Editing a minibinder against a Polynucleobacter BLUF domain protein

The target is a BLUF domain-containing protein from an unclassified Polynucleobacter.

Target sequence: MALQTTHPSSGPVGDTELVSLSYVSELKQPLETLELMQLVDLAIARNISLNITGVLSCEGNRFCQIIEGPAAAIETLWSSIKNDQRHYNIFTLGTKKIKQRAFANWSMRLIDSKKMATFNPKLKNGD

Starting binder sequence: MEETIEEVKKKLQEYINAYEAIKKAMNKNDDEESDKELQKKSFDVTDKIFEYYKKLKKLLAKQ

Modelled complex:
Amino acid sequence: MALQTTHPSSGPVGDTELVSLSYVSELKQPLETLELMQLVDLAIARNISLNITGVLSCEGNRFCQIIEGPAAAIETLWSSIKNDQRHYNIFTLGTKKIKQRAFANWSMRLIDSKKMATFNPKLKNGD
Amino acid sequence: MEETIEEVKKKLQEYINAYEAIKKAMNKNDDEESDKELQKKSFDVTDKIFEYYKKLKKLLAKQ
Repeated sequence: MALQTTHPSSGPVGDTELVSLSYVSELKQPLETLELMQLVDLAIARNISLNITGVLSCEGNRFCQIIEGPAAAIETLWSSIKNDQRHYNIFTLGTKKIKQRAFANWSMRLIDSKKMATFNPKLKNGD
Repeated sequence: MEETIEEVKKKLQEYINAYEAIKKAMNKNDDEESDKELQKKSFDVTDKIFEYYKKLKKLLAKQ
């Protein structure tokens, strides 16, 4: 997949710098499994276009994602996530520079919450 | 032979039920080796759910 640049001035190294962002949130209503699969399907298409990869977990109303990609794309996606009316109590656990992707094979992949916690220990205790 | 919408919905629901049972088992499990087996099963079942979900979308788009 070719990297898509949508900004008028692709910045120097910083705009294409590879970063990882993690967050947790609470869904206003629990998602049925099929609704969650629809969300994953839409996230896959969006993430392909942005050169983003990542994982998500959903247990009850607790929603978590780890996403990786070019810094500009992650910032754009994060703005959209913060404004999404389907969840609230949105907390970023941090953005960090990374040298290589942990989830390069998945534009988005649903994983169990126990597995999610192994990637970021702050996700283990529910805040 | 093409599957009908009803057949695909039935298969999809069966895999959803299996996924939910695996999640319940993982929530009760403390053993790290059993957790790895359940995670592998969850991965495999999630792939099946996604396969049948996409198949269903395609069939419904033909209506």

All structures and binding outcomes here are computed predictions, and none has been measured.

Are p.Glu20Ser and p.Phe43Tyr tolerated together without loss of affinity? Prediction: no, affinity drops, and the starting design remains the baseline. On the binder's first helix, Ser20 gives up the hydrogen bond Glu20 made to target Thr33, and neighbouring Tyr19 loses Thr33 too. On its second helix, Tyr43 still reaches target Arg109 and Ile111 but leaves Trp106. Either edit could be responsible.

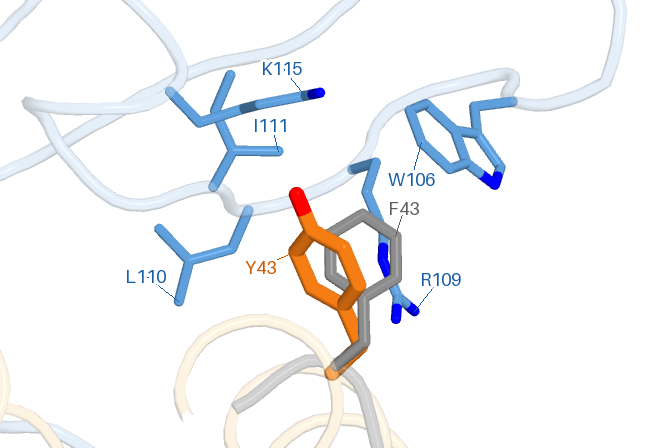
The p.Phe43Tyr site, with the old side chain in gray, the new one in orange, and target residues including Trp106, Arg109 and Ile111 in blue. Each close-up shows one of several predicted models, with close polar atoms joined by dashes; only those that persist from model to model count as bonds in the text.

Do p.Glu20Val and p.Tyr53Leu weaken or strengthen the binder's grip? Prediction: they weaken it greatly, and the baseline stays. The mutant has no reliable binding position, so only the old contacts offer clues. Valine cannot repeat the side-chain hydrogen bond to target Thr33, and leucine may be too small to replace a ring that spans target Leu34, Gln38 and Asp41.

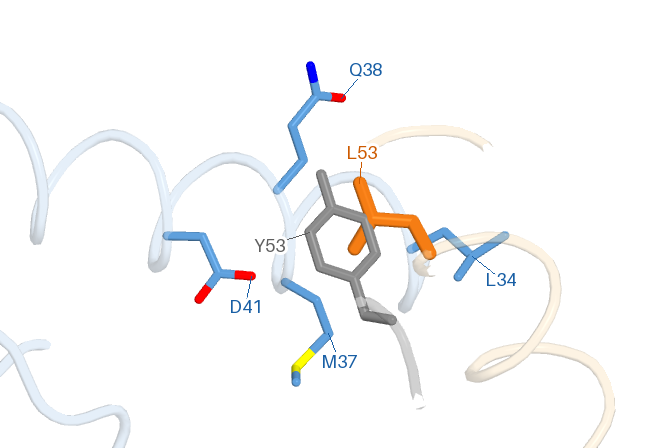
The p.Tyr53Leu site with target Leu34, Met37, Gln38 and Asp41.

Do p.Lys23Arg and p.Phe43Val make a better or a worse binder? Prediction: a worse binder, so neither is kept. Binder Lys23, on the first helix, hydrogen bonds to the backbone of target Cys58, whereas arginine only grazes that area. Val43 merely brushes target Arg109, probably lacking the reach that lets phenylalanine cover Trp106, Arg109 and Ile111.

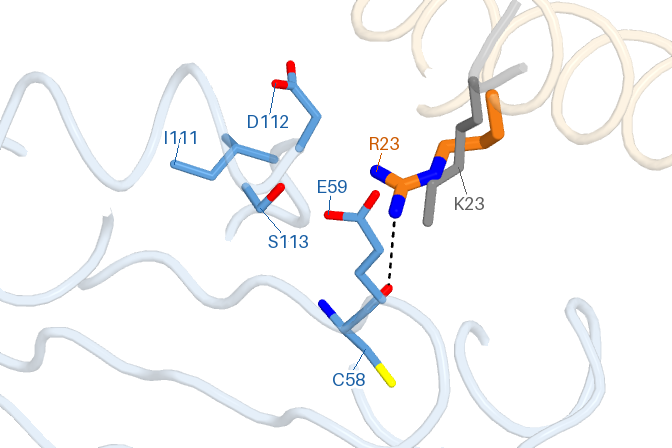
The p.Lys23Arg site with target Cys58, Glu59 and Asp112.

Can the binder take p.Tyr19Ala and p.Tyr53Phe without losing affinity? Prediction: no, affinity falls, and the baseline stands. Ala19 no longer rests on target Thr33, and binder Glu20 loses its hydrogen bond there. Phe53 keeps target Gln38 and Asp41 while trading Leu34 for Met37. Removing the ring at 19 looks the larger disruption, though the edits are not separated.

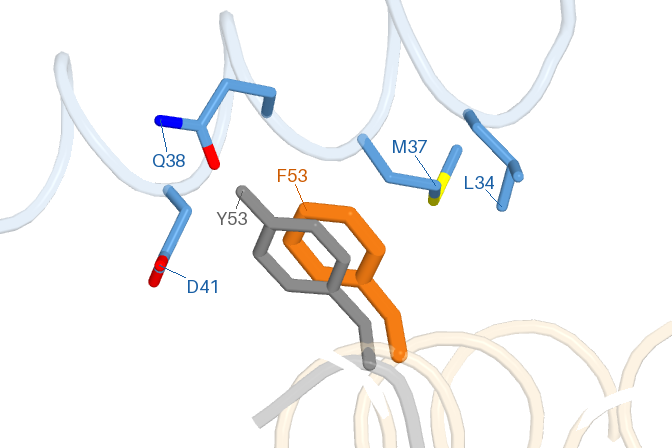
The p.Tyr53Phe site with target Leu34, Met37, Gln38 and Asp41.

What does p.Thr46Glu do to the grip on the target? Prediction: it strengthens it, and this mutant becomes the baseline. Thr46, on the binder's second helix, packs against target Met37. Glutamate keeps that contact, reaches Leu110 and forms a salt bridge with Arg109. It likely suits the spot because its carbon stem can lie against nonpolar side chains while its charged tip meets the arginine. Elsewhere, binder Lys23 gains a salt bridge to target Asp112, binder Gln39 hydrogen bonds to that residue's backbone, and binder Glu20 settles against target Thr33.

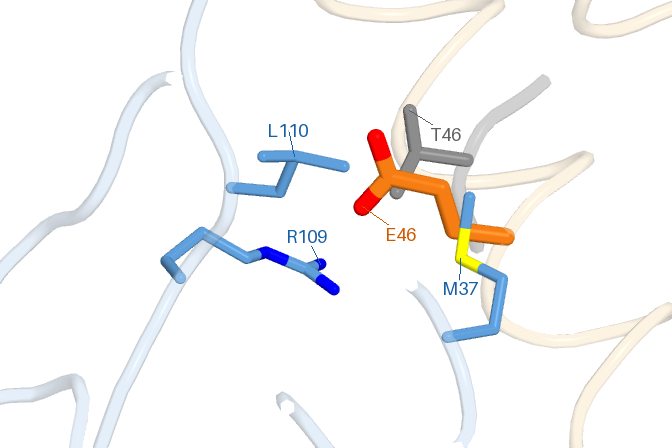
The p.Thr46Glu site with target Met37, Arg109 and Leu110.

Is the binder better or worse with p.Ile16Leu and p.Asn27Leu? Prediction: worse, so both are dropped. On the first helix, Leu16 adds target Leu34 to the existing Thr33 contact. Leu27, like the asparagine it replaces, hardly meets the target, but it puts a greasy group near acidic Glu59. Binder Lys23 also loses its salt bridge to target Asp112, which may outweigh the added packing.

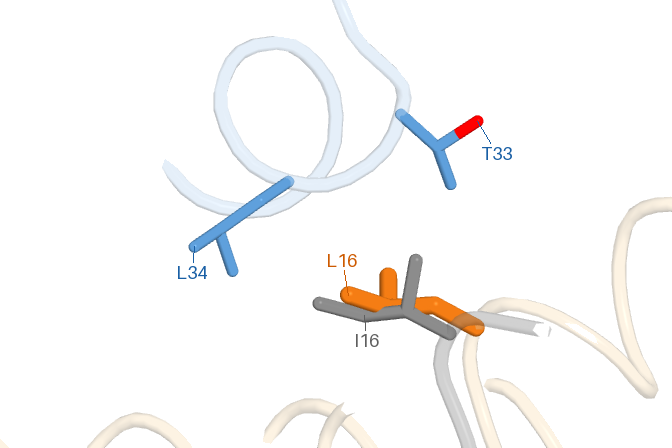
The p.Ile16Leu site with target Thr33 and Leu34.

Is p.Phe50Trp tolerated without loss of affinity? Prediction: no, the loss is large, and the baseline stays. From the binder's second helix, tryptophan touches target Met37, Val40 and Asp41, just as phenylalanine does. The changes lie elsewhere: binder Phe43 leaves target Trp106, and binder Glu20 and Gln39 lose their recently gained contacts. The larger ring may nudge the whole binder out of place.

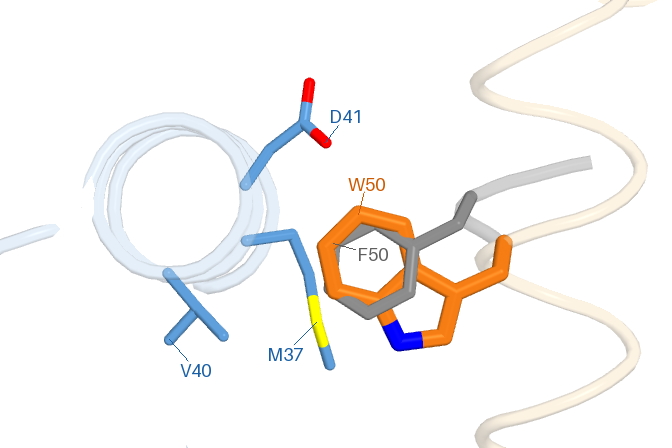
The p.Phe50Trp site with target Met37, Val40 and Asp41.

Do p.Phe43Tyr and p.Tyr53Ala loosen or tighten the grip? Prediction: they loosen it sharply and are discarded. Tyr43 keeps target Trp106 and Arg109 but loses Ile111. Ala53 only skims target Leu34, where tyrosine lay against both Leu34 and Gln38. The binder also loses the salt bridge from Lys23 and the contact from Glu46 to target Leu110. Binder Leu12 picks up target Leu34, apparently too little to compensate.

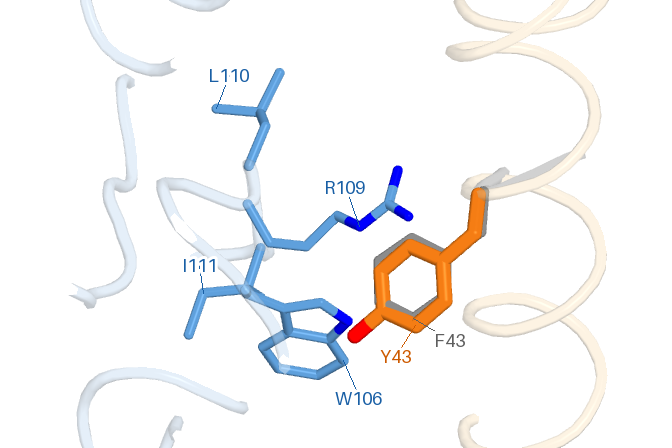
The p.Phe43Tyr site with target Trp106, Arg109, Leu110 and Ile111.

Do p.Tyr19Ile and p.Lys23Asn give a better or a worse binder? Prediction: a far worse one, leaving the baseline unchanged. The mutant cannot be placed on the target with confidence. In the baseline, binder Tyr19 packs against target Thr33, Met37 and Leu110, and binder Lys23 pairs with target Asp112. Isoleucine has less reach and asparagine has no charge, so both anchors may be compromised.

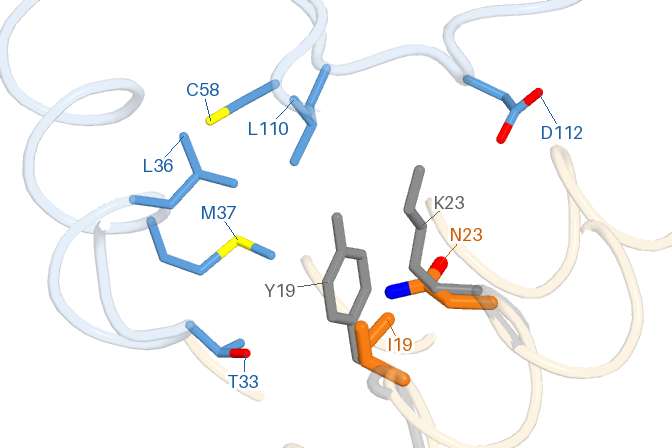
The p.Tyr19Ile and p.Lys23Asn mutant laid onto the earlier design's pose, with target Thr33, Met37, Leu110 and Asp112.

Does affinity survive p.Phe43Asp and p.Phe50Met? Prediction: no, it falls steeply, and neither edit is kept. Asp43 forms a salt bridge with target Arg109 but abandons Trp106 and Ile111. Met50 keeps target Met37 and Asp41 but loses Val40. Binder Lys23 and Gln39 both let go of target Asp112. A new charge pair seems a poor exchange for this much lost contact.

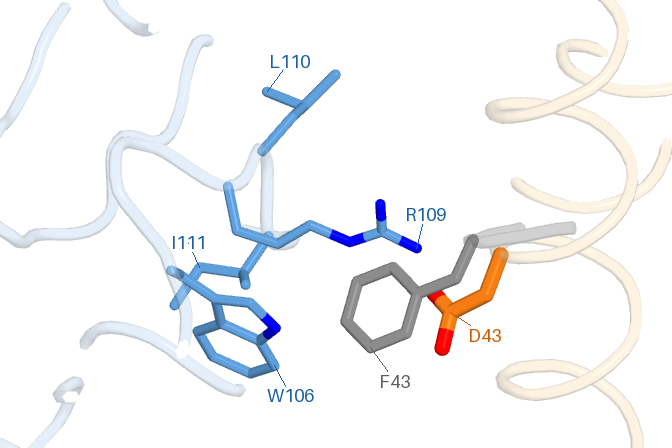
The p.Phe43Asp site with target Trp106, Arg109, Leu110 and Ile111.

Does p.Tyr19Ile alone weaken or strengthen the grip? Prediction: it weakens it severely, and the baseline holds. No dependable binding position emerges, even with binder Lys23 intact. A short, branched side chain probably cannot fill the space tyrosine occupies among target Thr33, Met37 and Leu110.

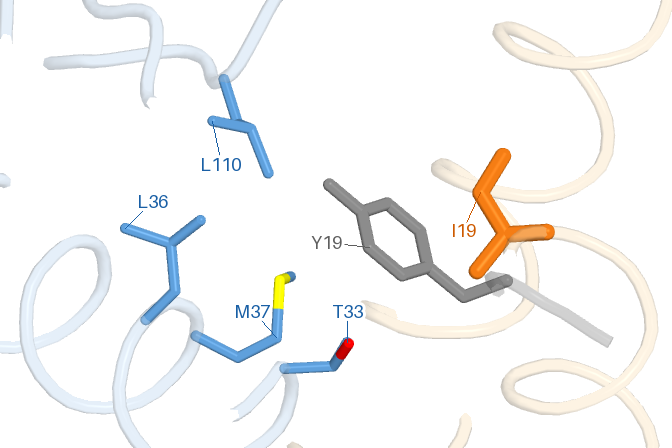
The p.Tyr19Ile site with target Thr33, Leu36, Met37 and Leu110.

What kind of binder results from p.Lys23Ala and p.Phe43Tyr, better or worse? Prediction: much worse, so the baseline stays. How this mutant would sit is uncertain. Alanine cannot pair with target Asp112, and tyrosine adds a hydroxyl to the ring lying on target Trp106, Arg109 and Ile111. Earlier Tyr43 mutants still found a binding position, which suggests that losing the lysine contributes.

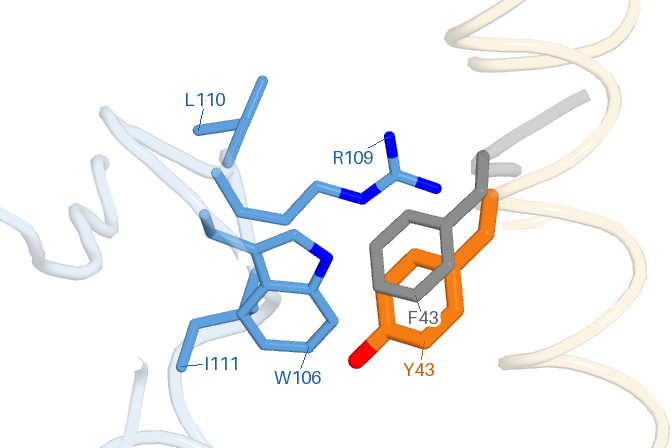
The p.Phe43Tyr site with target Trp106, Arg109, Leu110 and Ile111.

Is p.Lys23Arg tolerated on its own? Prediction: no, affinity is lost, and lysine stays. Arginine touches target Asp112 but does not form lysine's salt bridge. Positive charge alone appears insufficient, perhaps because arginine's broad, flat tip fits this spot less well.

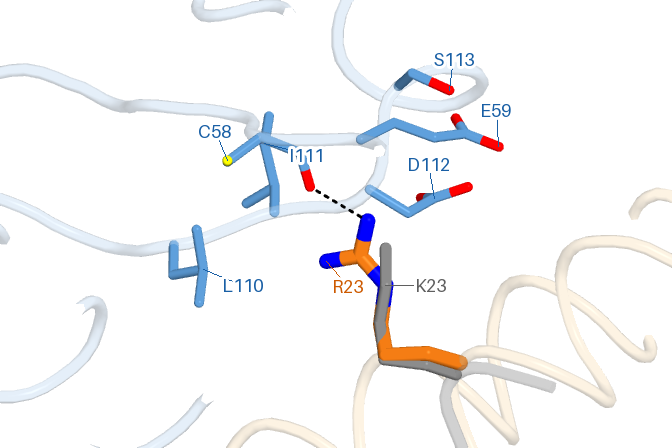
The p.Lys23Arg site with target Cys58, Glu59 and Asp112.

How does the grip respond to p.Ile16Ser and p.Phe43Asn? Prediction: it weakens greatly, and both edits are set aside. The mutant finds no convincing place on the target. Small polar residues replace an isoleucine that rests on target Thr33 and a phenylalanine that covers target Trp106, Arg109 and Ile111, plausibly stripping packing from both binder helices at once.

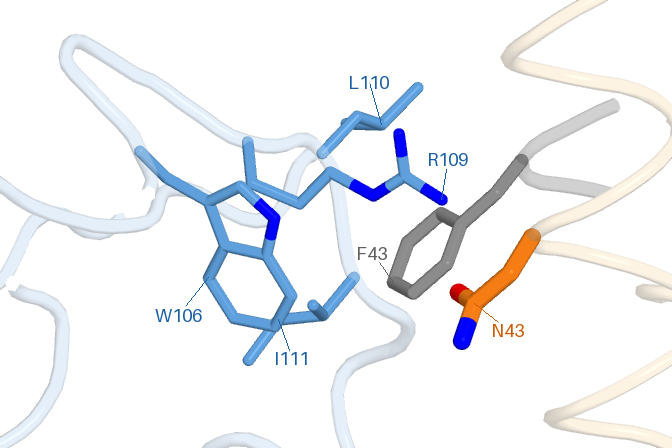
The p.Phe43Asn site with target Trp106, Arg109, Leu110 and Ile111.

Do p.Ile16Leu and p.Lys54Arg make the binder better or worse? Prediction: better, and both enter the baseline. Leu16 again extends the contact from target Thr33 to Leu34. Arg54, on the second helix, keeps lysine's salt bridge to target Asp41, and binder Phe50 now reaches target Ile44. Neither edit can claim the gain alone, but the result suggests that p.Asn27Leu was the liability in the earlier Leu16 mutant.

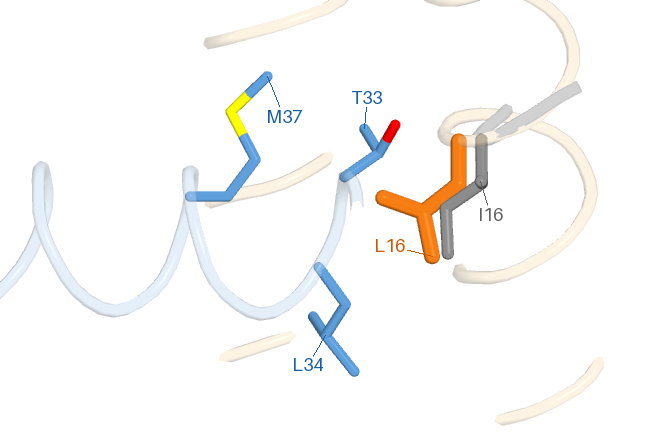
The p.Ile16Leu site with target Thr33, Leu34 and Met37.

Are p.Tyr19Ile and p.Met26Glu tolerated without loss of affinity? Prediction: no, affinity drops heavily, and the baseline stays. The binding position is again unresolved. In the baseline, binder Tyr19 lies on target Thr33 and Met37, while binder Met26 packs against target Asp112 and hydrogen bonds through its backbone to Lys114. Glutamate might repel Asp112, but p.Tyr19Ile was already very costly alone, so this says little about position 26.

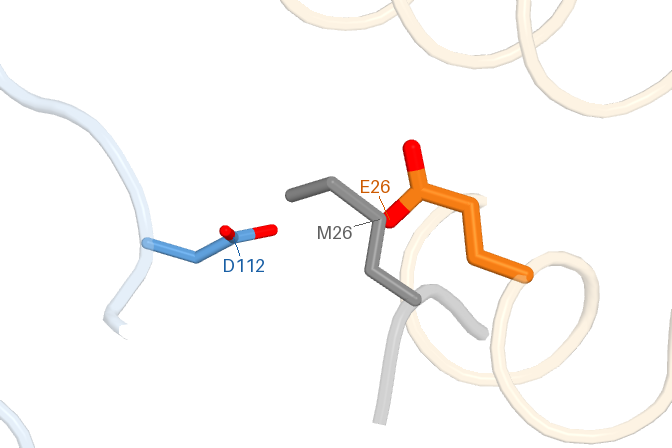
The p.Met26Glu site with target Asp112.

Does p.Lys10Thr weaken or strengthen the grip? Prediction: neither, the grip is essentially unchanged, and the edit is not carried forward. Position 10 is on the binder's first helix, and neither lysine nor threonine makes lasting contact with the target, which probably explains the indifference.

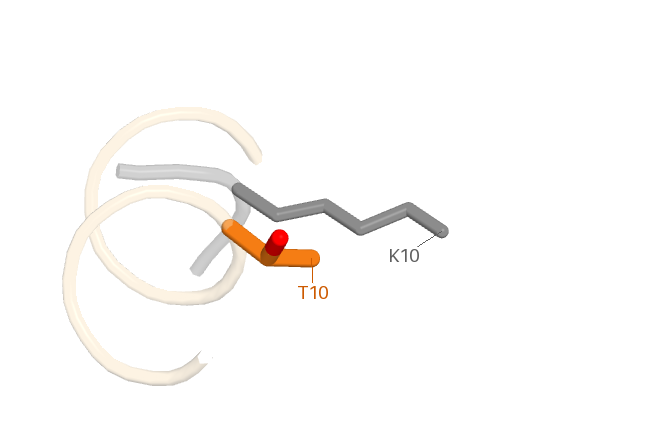
The p.Lys10Thr site, with no target residue close enough to be drawn.

Do p.Glu20Asp and p.Phe50Leu yield a better or a worse binder? Prediction: a better binder, which becomes the baseline. Asp20 keeps the hydrogen bond to target Thr33 but sheds glutamate's packing there. Leu50 keeps target Met37 and Asp41 while giving up Val40 and Ile44, and binder Tyr19 loses target Met37. These contacts do not explain the gain, and either edit could be its source.

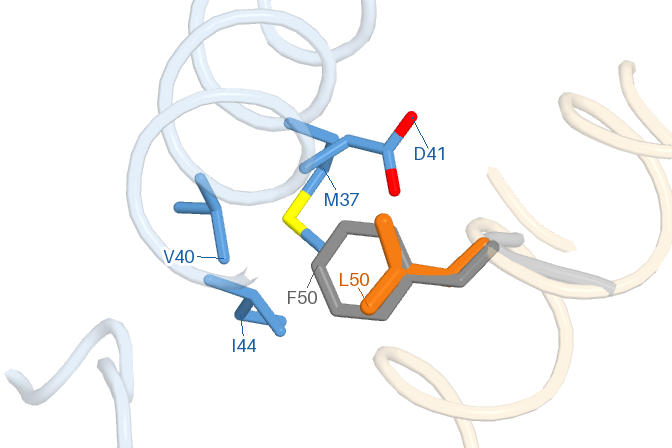
The p.Phe50Leu site with target Met37, Val40, Asp41 and Ile44.

The best design overall carries p.Ile16Leu, p.Glu20Asp, p.Thr46Glu, p.Phe50Leu and p.Lys54Arg. It is predicted to bind far better than the starting design, with a confidently modelled interface.

Final binder sequence: MEETIEEVKKKLQEYLNAYDAIKKAMNKNDDEESDKELQKKSFDVEDKILEYYRKLKKLLAKQ

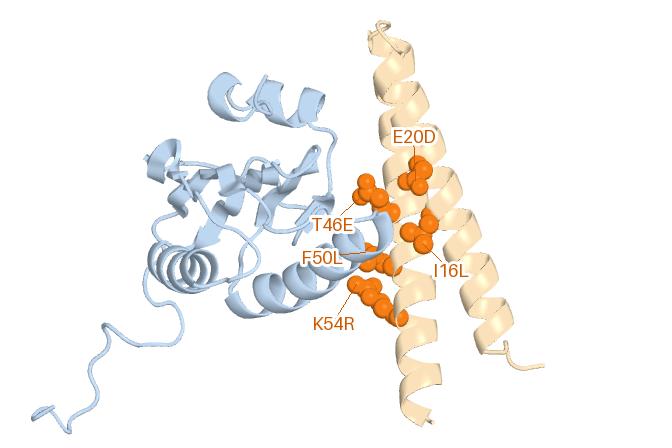
The whole final complex, with the target in pale blue, the binder in pale orange and the side chains that differ from the start as orange spheres.

For this target, the predictions favor nonpolar packing supported by well-placed charges. On the binder's first helix, that means leucines at 12 and 16 against target Leu34, tyrosine at 19 against target Thr33 and Leu110, and an acidic residue at 20 to hydrogen bond with Thr33. Position 23 prefers lysine for target Asp112. Binder Met26, Asn29 and Asp35 hold target Lys114, though their individual importance is untested.

On the second helix, the predictions favor phenylalanine at 43 over target Trp106, Arg109 and Ile111, and glutamate at 46 joining binder Asp47 in pairing with Arg109. That glutamate is the only improvement traced to a single edit. Binder Ile49 and a leucine or phenylalanine at 50 cover target Met37, binder Tyr53 lies on target Gln38 and Asp41, and basic residues at 54 and 57 pair with Asp41.

The clearest things to avoid are isoleucine at 19, arginine at 23 and tryptophan at 50, each predicted to hurt on its own. Replacing binder Phe43 or Tyr53, or putting serine or valine at 20, also fares poorly in the predictions, though only ever alongside another edit.